Biochemist: The target is a STAS/SEC14 domain-containing protein from Lysobacter: MEVTMQTDVRIAGDTLILRIEGHATLADARAAAFDAVMLCRDRGLRRLLLDFLDAAVEPPPFYVQRIDIVQEWAEAAPDGFSLALAAPEALLRPDRAGLYVASRLGLDAHAFTDRVEADRWLRQVRPEETPHERRPAP

The starting binder is a nanobody, numbered sequentially along its chain: QVQLVESGGGLVQVGGSLRLSCVVSGSTSFLGTVGWYRQAPGKRREMVADIDYLGKANYAGSVKGRFTISRDNAKKTSYLQMNNVKPEDTGVYYCRLGKVKSYWGQGTQVTVSS

In silico complex, binder last:
Amino acid sequence: MEVTMQTDVRIAGDTLILRIEGHATLADARAAAFDAVMLCRDRGLRRLLLDFLDAAVEPPPFYVQRIDIVQEWAEAAPDGFSLALAAPEALLRPDRAGLYVASRLGLDAHAFTDRVEADRWLRQVRPEETPHERRPAP
Amino acid sequence: QVQLVESGGGLVQVGGSLRLSCVVSGSTSFLGTVGWYRQAPGKRREMVADIDYLGKANYAGSVKGRFTISRDNAKKTSYLQMNNVKPEDTGVYYCRLGKVKSYWGQGTQVTVSS
Repeated sequence: MEVTMQTDVRIAGDTLILRIEGHATLADARAAAFDAVMLCRDRGLRRLLLDFLDAAVEPPPFYVQRIDIVQEWAEAAPDGFSLALAAPEALLRPDRAGLYVASRLGLDAHAFTDRVEADRWLRQVRPEETPHERRPAP
Repeated sequence: QVQLVESGGGLVQVGGSLRLSCVVSGSTSFLGTVGWYRQAPGKRREMVADIDYLGKANYAGSVKGRFTISRDNAKKTSYLQMNNVKPEDTGVYYCRLGKVKSYWGQGTQVTVSS
């Protein structure tokens, strides 16, 4: 299958948003995501949305690859960094091993199948809103 | 599968100007930082300038104010505008995409003559 990956990068407030659409290899999607984390580090941005909901990543990552990817994110991420991955269920299943590893490494990362929920989670920081939020307290 | 090709090198007189280009092709998002490096004979390769995807540039002290780095993300191309060149600017100039996972071009020769 010919690779037709399209990418869009923008900043909304203090959130970097990387959107990927179309057909991507795992290598290309992984490289783009890592570059986005590095951009956040270099620019002092503490929030990243990886919006892959309209992407077909083929082949999807194996279990070990998911762990390796999360480890490289955790190593590159700045302190106090939150990362939301919005992706089709097929890319997130069969397990959440990457999120478990992220938690052990101190990386605040969560996965979603809904762009609105991912965005809301990333922007959830107003103390007076008392959302009792899913955002882990430091 | 990612290829970087530098061009625009050549002979330039002291005080003159030269514009280098780095065209990136292949399977890449081009989101990485683009850097320009140079190497004079018998010396280590040194950073000249780099620029991130959103346009923030950094320069080596020896070229600050004389060189300008830019990038055109739609064309997957970076430029290095070299003004008021000096003999110490002589060397092979290399383009780099990425910092940790990176690709390098083959280089283009710049020779500054008096």

Structural biologist: All structures and outcomes here are computed predictions about the interface, not measurements.

Biochemist: L31Y changes a binder CDR1 leucine that rests against the target's V9, L18 and D35. True or false: this variant is predicted to bind less tightly than the starting design.

Structural biologist: True, far less tightly. No reliable complex emerges, perhaps because tyrosine is too bulky or polar for this largely hydrophobic spot.

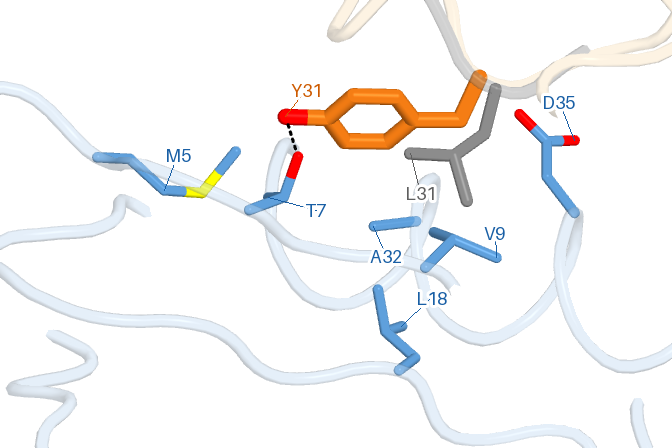
L31Y beside target V9, L18 and D35, with the old side chain gray, the new one orange and target residues blue. Each close-up shows one of several predicted models, with close polar atoms joined by dashes; the description keeps to bonds found in a majority of the models.

Biochemist: In CDR2, binder L54 touches target I11, L39 and R43, with a backbone hydrogen bond to R43. Does L54F gain or lose predicted affinity?

Structural biologist: Neither; it stays about level, so leucine remains. Phenylalanine additionally reaches target V9, R10 and L16, and binder V100 meets target M38, but the hydrogen bond disappears, possibly offsetting the extra packing.

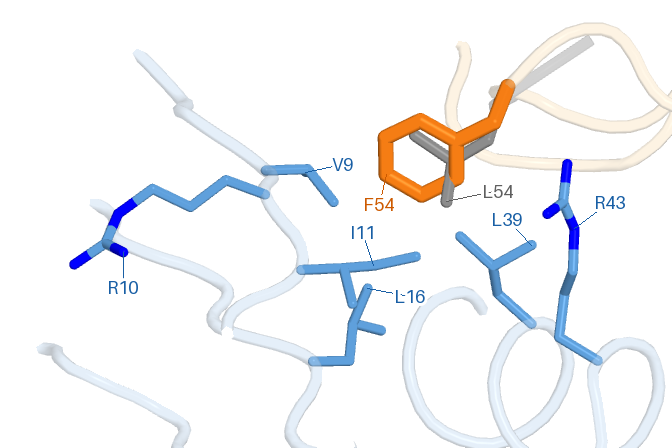
L54F among target V9, I11, L16, L39 and R43.

Biochemist: How does L54Y, replacing that same leucine, alter the modelled interaction?

Structural biologist: It is greatly diminished, and the binder cannot be placed with confidence. Since phenylalanine is tolerated, the likely problem is burying tyrosine's hydroxyl among nonpolar side chains.

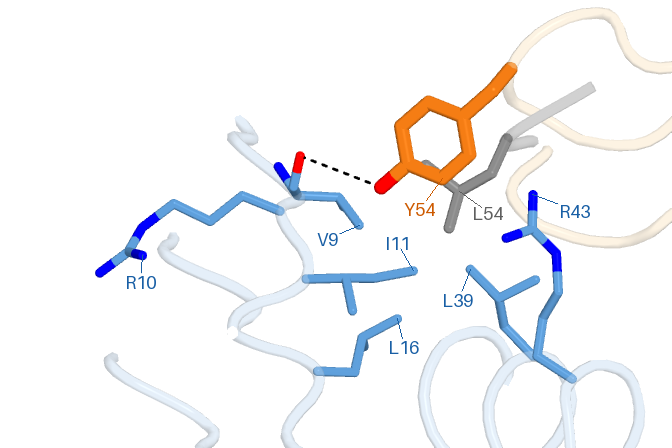
L54Y with target I11, L16, L39 and R43.

Biochemist: Binder S29 only grazes target M5, T7, A32 and D35. True or false: S29G is predicted to bind less tightly than the running best.

Structural biologist: False; predicted binding is roughly equal, and serine stays. Glycine still brushes target M5 and T7, so the serine side chain seems to contribute little.

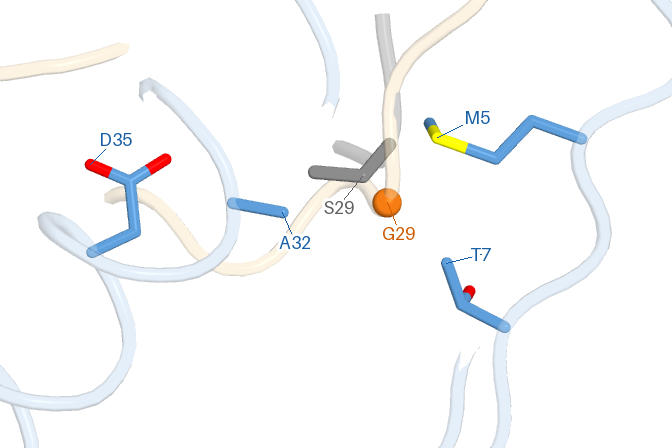
S29G near target M5, T7, A32 and D35.

Biochemist: In CDR3, binder K101 forms a salt bridge with target E72. Tell me whether K101R gains or loses predicted affinity.

Structural biologist: It gains, and becomes the running best. Arginine keeps the bridge and also lies against target F34 and E72. Its broad, flat guanidinium group probably adds enough contact to outweigh the nearby positive charge of target R30.

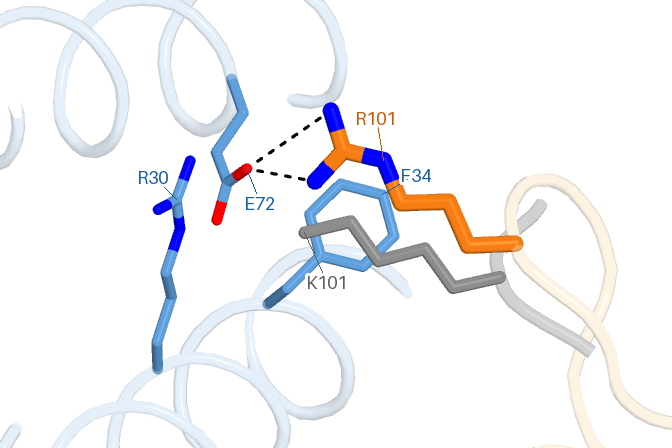
K101R with target R30, F34 and E72.

Biochemist: Next door, binder V100 sits against target F34 and M38. How does V100R alter the predicted interaction?

Structural biologist: It is diminished, so valine stays. Arginine touches target F34 but not M38. Binder S29 gains target A32, while binder L31, D52 and R101 lose packing with target A32, L39 and F34, respectively. A long, charged side chain seems to unsettle this hydrophobic patch and its surroundings.

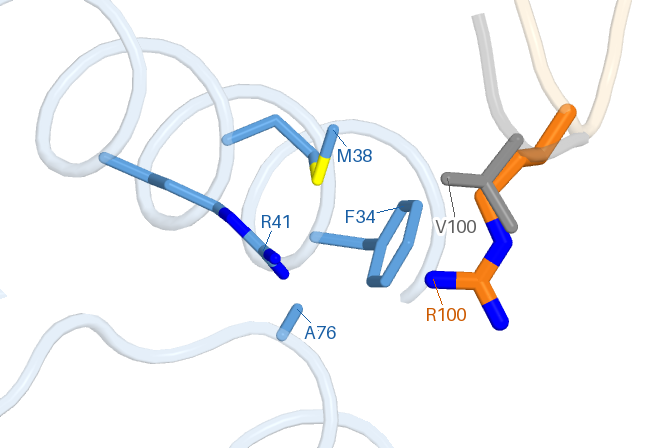
V100R near target F34, M38, R41 and A76.

Biochemist: Binder L31 now contacts target V9, L18, A32 and D35, while T33 skims target D42. True or false: L31Q+T33V is expected to bind less tightly than the running best.

Structural biologist: True, much less tightly, with no credible binding position. Polar glutamine in leucine's hydrophobic niche is a plausible cause, but neither substitution is tested alone.

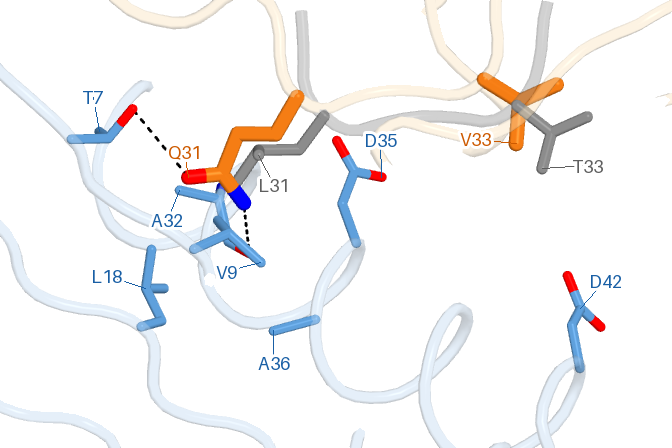
L31Q+T33V with target V9, L18, A32, D35 and D42.

Biochemist: Binder S27 hydrogen-bonds to target D28, and G32 lightly touches target D35. Does S27K+G32F gain or lose predicted affinity?

Structural biologist: It loses heavily, and no dependable complex forms in the prediction. Lysine may forfeit serine's short hydrogen bond, or phenylalanine may not fit in glycine's place; the pair cannot tell us which.

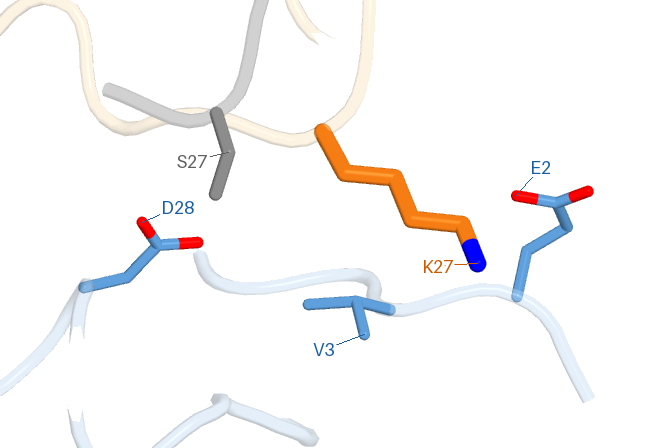
S27K near target E2, V3 and D28.

Biochemist: Binder D52 touches target L39 and forms a salt bridge with R43, while Y53 leans on target V9. State how D52P+Y53P alters the modelled interaction.

Structural biologist: It is severely diminished, leaving the binder's placement uncertain. The pair removes the bridging carboxylate and the aromatic ring, and consecutive prolines could also distort CDR2.

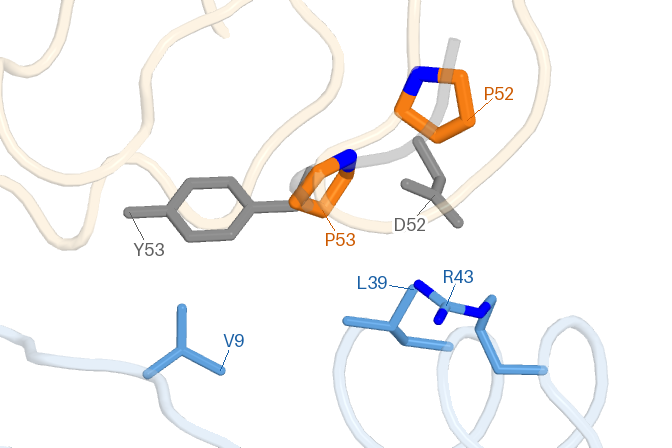
D52P+Y53P with target V9, L39 and R43.

Biochemist: Binder L54 contacts target I11, L39 and R43, and K56 brushes R43. True or false: L54F+K56N is predicted to bind less tightly than the running best.

Structural biologist: True. Phenylalanine touches target I11, L16 and L39 but not R43, asparagine only skims R43, and binder D52 loses its packing against target L39. L54F alone is neutral before K101R, so suspicion falls on K56N or the combination, without proof.

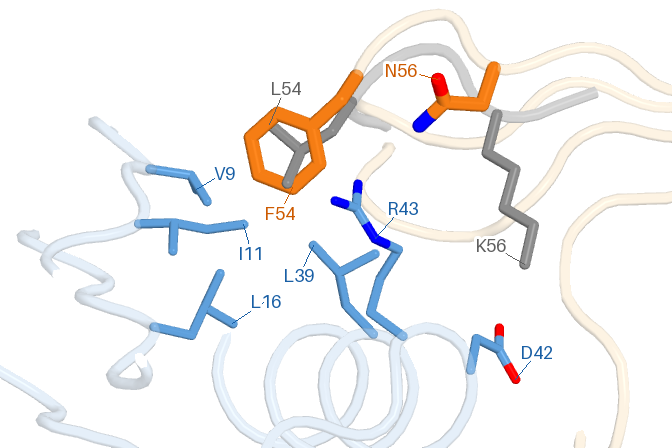
L54F+K56N among target I11, L16, L39 and R43.

Biochemist: Binder Y53 touches target V9, while R101 meets target F34 and bridges to E72. Does Y53E+R101K gain or lose predicted affinity?

Structural biologist: It loses a great deal, with no trustworthy docking arrangement. Restoring lysine undoes the earlier gain, but the starting design docks with that lysine. This suggests that a negative charge beside hydrophobic target V9 adds substantial harm.

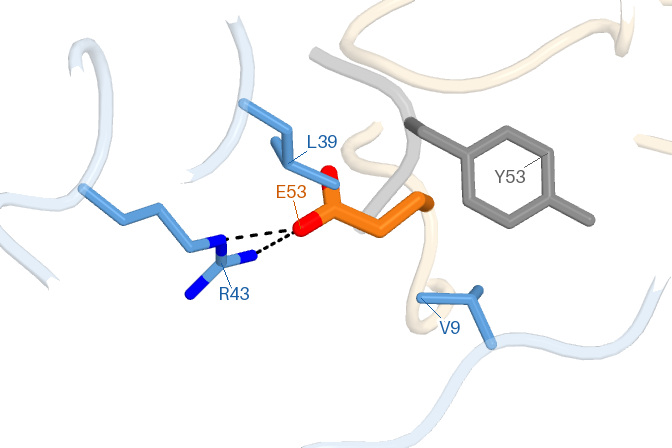
Y53E near target V9, L39 and R43.

Biochemist: Binder V34 has no consistent target contact, and K56 just reaches target R43. How does V34M+K56I alter the predicted interaction?

Structural biologist: It is diminished. Methionine also stays clear of the target. Isoleucine settles against target R43 and binder S29 gains target A32, but binder L54 loses its packing with R43. These exchanges do not clearly explain the decline or single out either substitution.

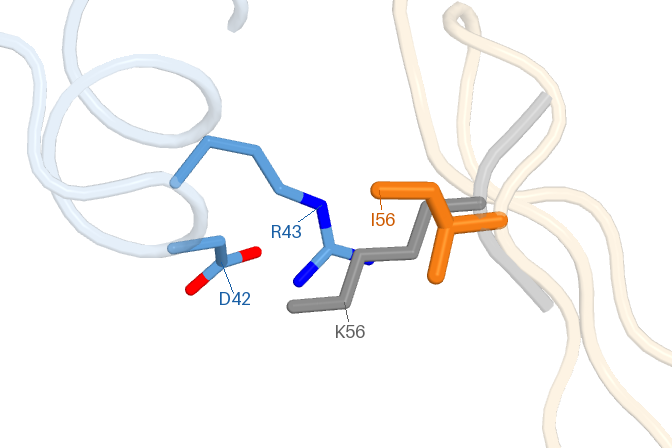
K56I beside target D42 and R43.

Biochemist: Back to binder L31, nestled among target V9, L18, A32 and D35. True or false: L31H is predicted to bind less tightly than the running best.

Structural biologist: True, by a wide margin, and no convincing complex appears. Tyrosine, glutamine and histidine all bring polar groups here, which suggests the site prefers an aliphatic side chain.

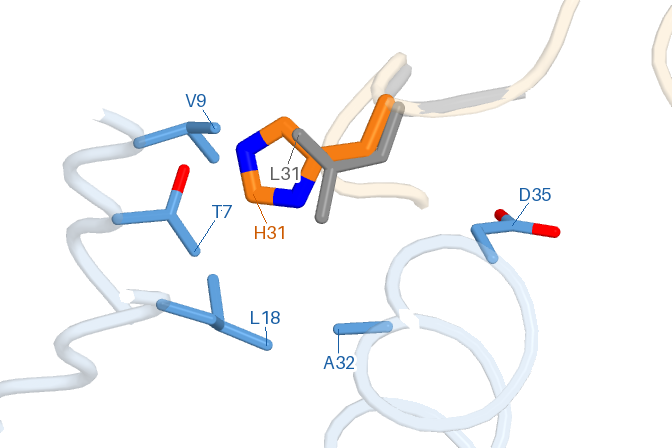
L31H laid onto the earlier design's pose, with target V9, L18, A32 and D35.

Biochemist: Binder T33 makes only glancing contact with target D42. Tell me whether T33D gains or loses predicted affinity.

Structural biologist: It loses. Aspartate has no lasting target contact, binder D52 loses its packing with target L39, and binder R101 loses its salt bridge to target E72. Repulsion from target D42 may shift the whole binder.

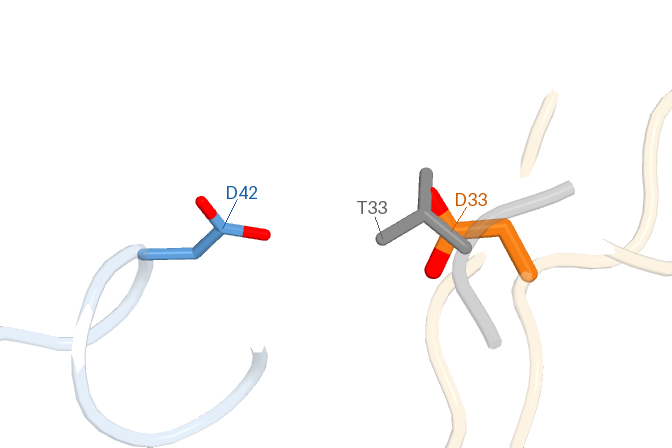
T33D near target D42.

Biochemist: G32A+T33P replaces binder residues that merely graze target D35 and D42, respectively. How does it alter the modelled interaction?

Structural biologist: It leaves it about the same, so the running best stands. Alanine still brushes target D35, and proline makes no consistent contact. Apparently these positions can accept compact, uncharged replacements.

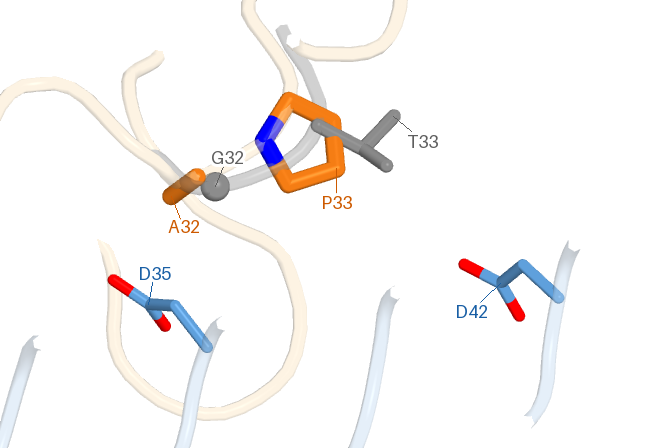
G32A+T33P with target D35 and D42.

Biochemist: Binder T28 has no regular target contact, and Y53 rests on target V9. True or false: T28N+Y53V is predicted to bind less tightly than the running best.

Structural biologist: False; it is predicted to bind more tightly and becomes the running best. Binder N28 grazes target D28, and V53 lightly touches target V9 and L39. Binder L54 gains target V9, while L31 loses target L18. The smaller valine may let L54 settle in, but neither substitution can be credited alone.

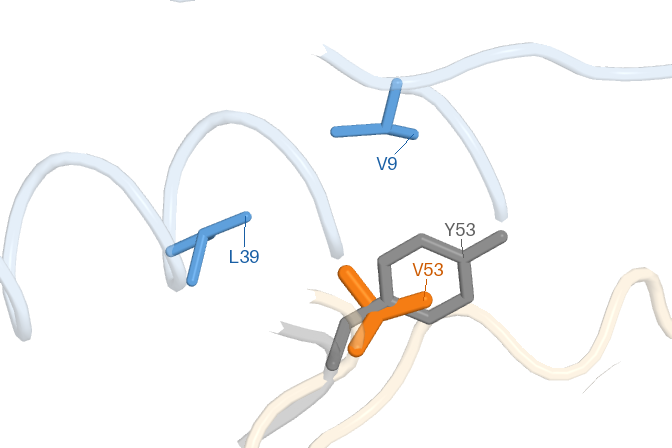
Y53V beside target V9 and L39.

Biochemist: Which design is best overall?

Structural biologist: The one carrying T28N+Y53V+K101R, which has a confidently modelled interface and is predicted to bind far better than the starting design: QVQLVESGGGLVQVGGSLRLSCVVSGSNSFLGTVGWYRQAPGKRREMVADIDVLGKANYAGSVKGRFTISRDNAKKTSYLQMNNVKPEDTGVYYCRLGKVRSYWGQGTQVTVSS

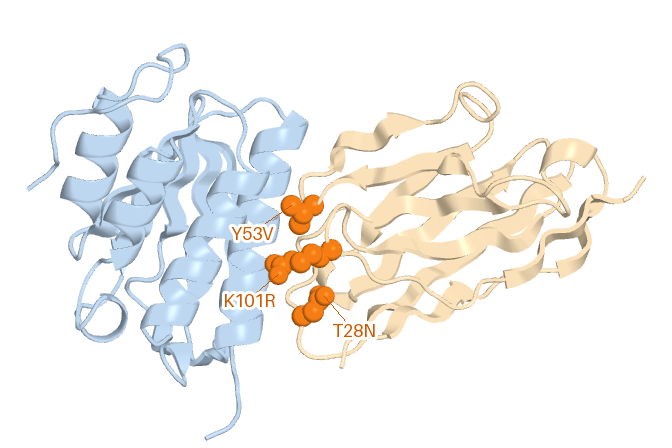
The whole final complex, with the target pale blue, the binder pale orange and side chains that differ from the start as orange spheres.

Biochemist: What does this target want from a binder?

Structural biologist: The predictions favor hydrophobic anchors supported by salt bridges. Binder L31 fits against target T7, V9, A32 and D35, and binder L54 against target V9, I11, L39 and R43. Leucine suits both positions, although phenylalanine alone is tolerated at 54. Binder V100 offers a compact nonpolar side chain to target F34 and M38.

Among the charges, binder D52 pairs with target R43, which binder K56 also touches, and binder K99, never varied, pairs with target D42. At binder position 101, arginine is favored over lysine, reaching target F34 as well as E72. Position 53 does not need a ring, since valine does well there alongside N28.

On the binder, the predictions argue against polar side chains at 31, tyrosine at 54, arginine at 100 and aspartate at 33. More tentatively, because these appear only in pairs, they discourage glutamate at 53, bulk at 32, lysine at 27, prolines at 52 and 53, and replacing K56.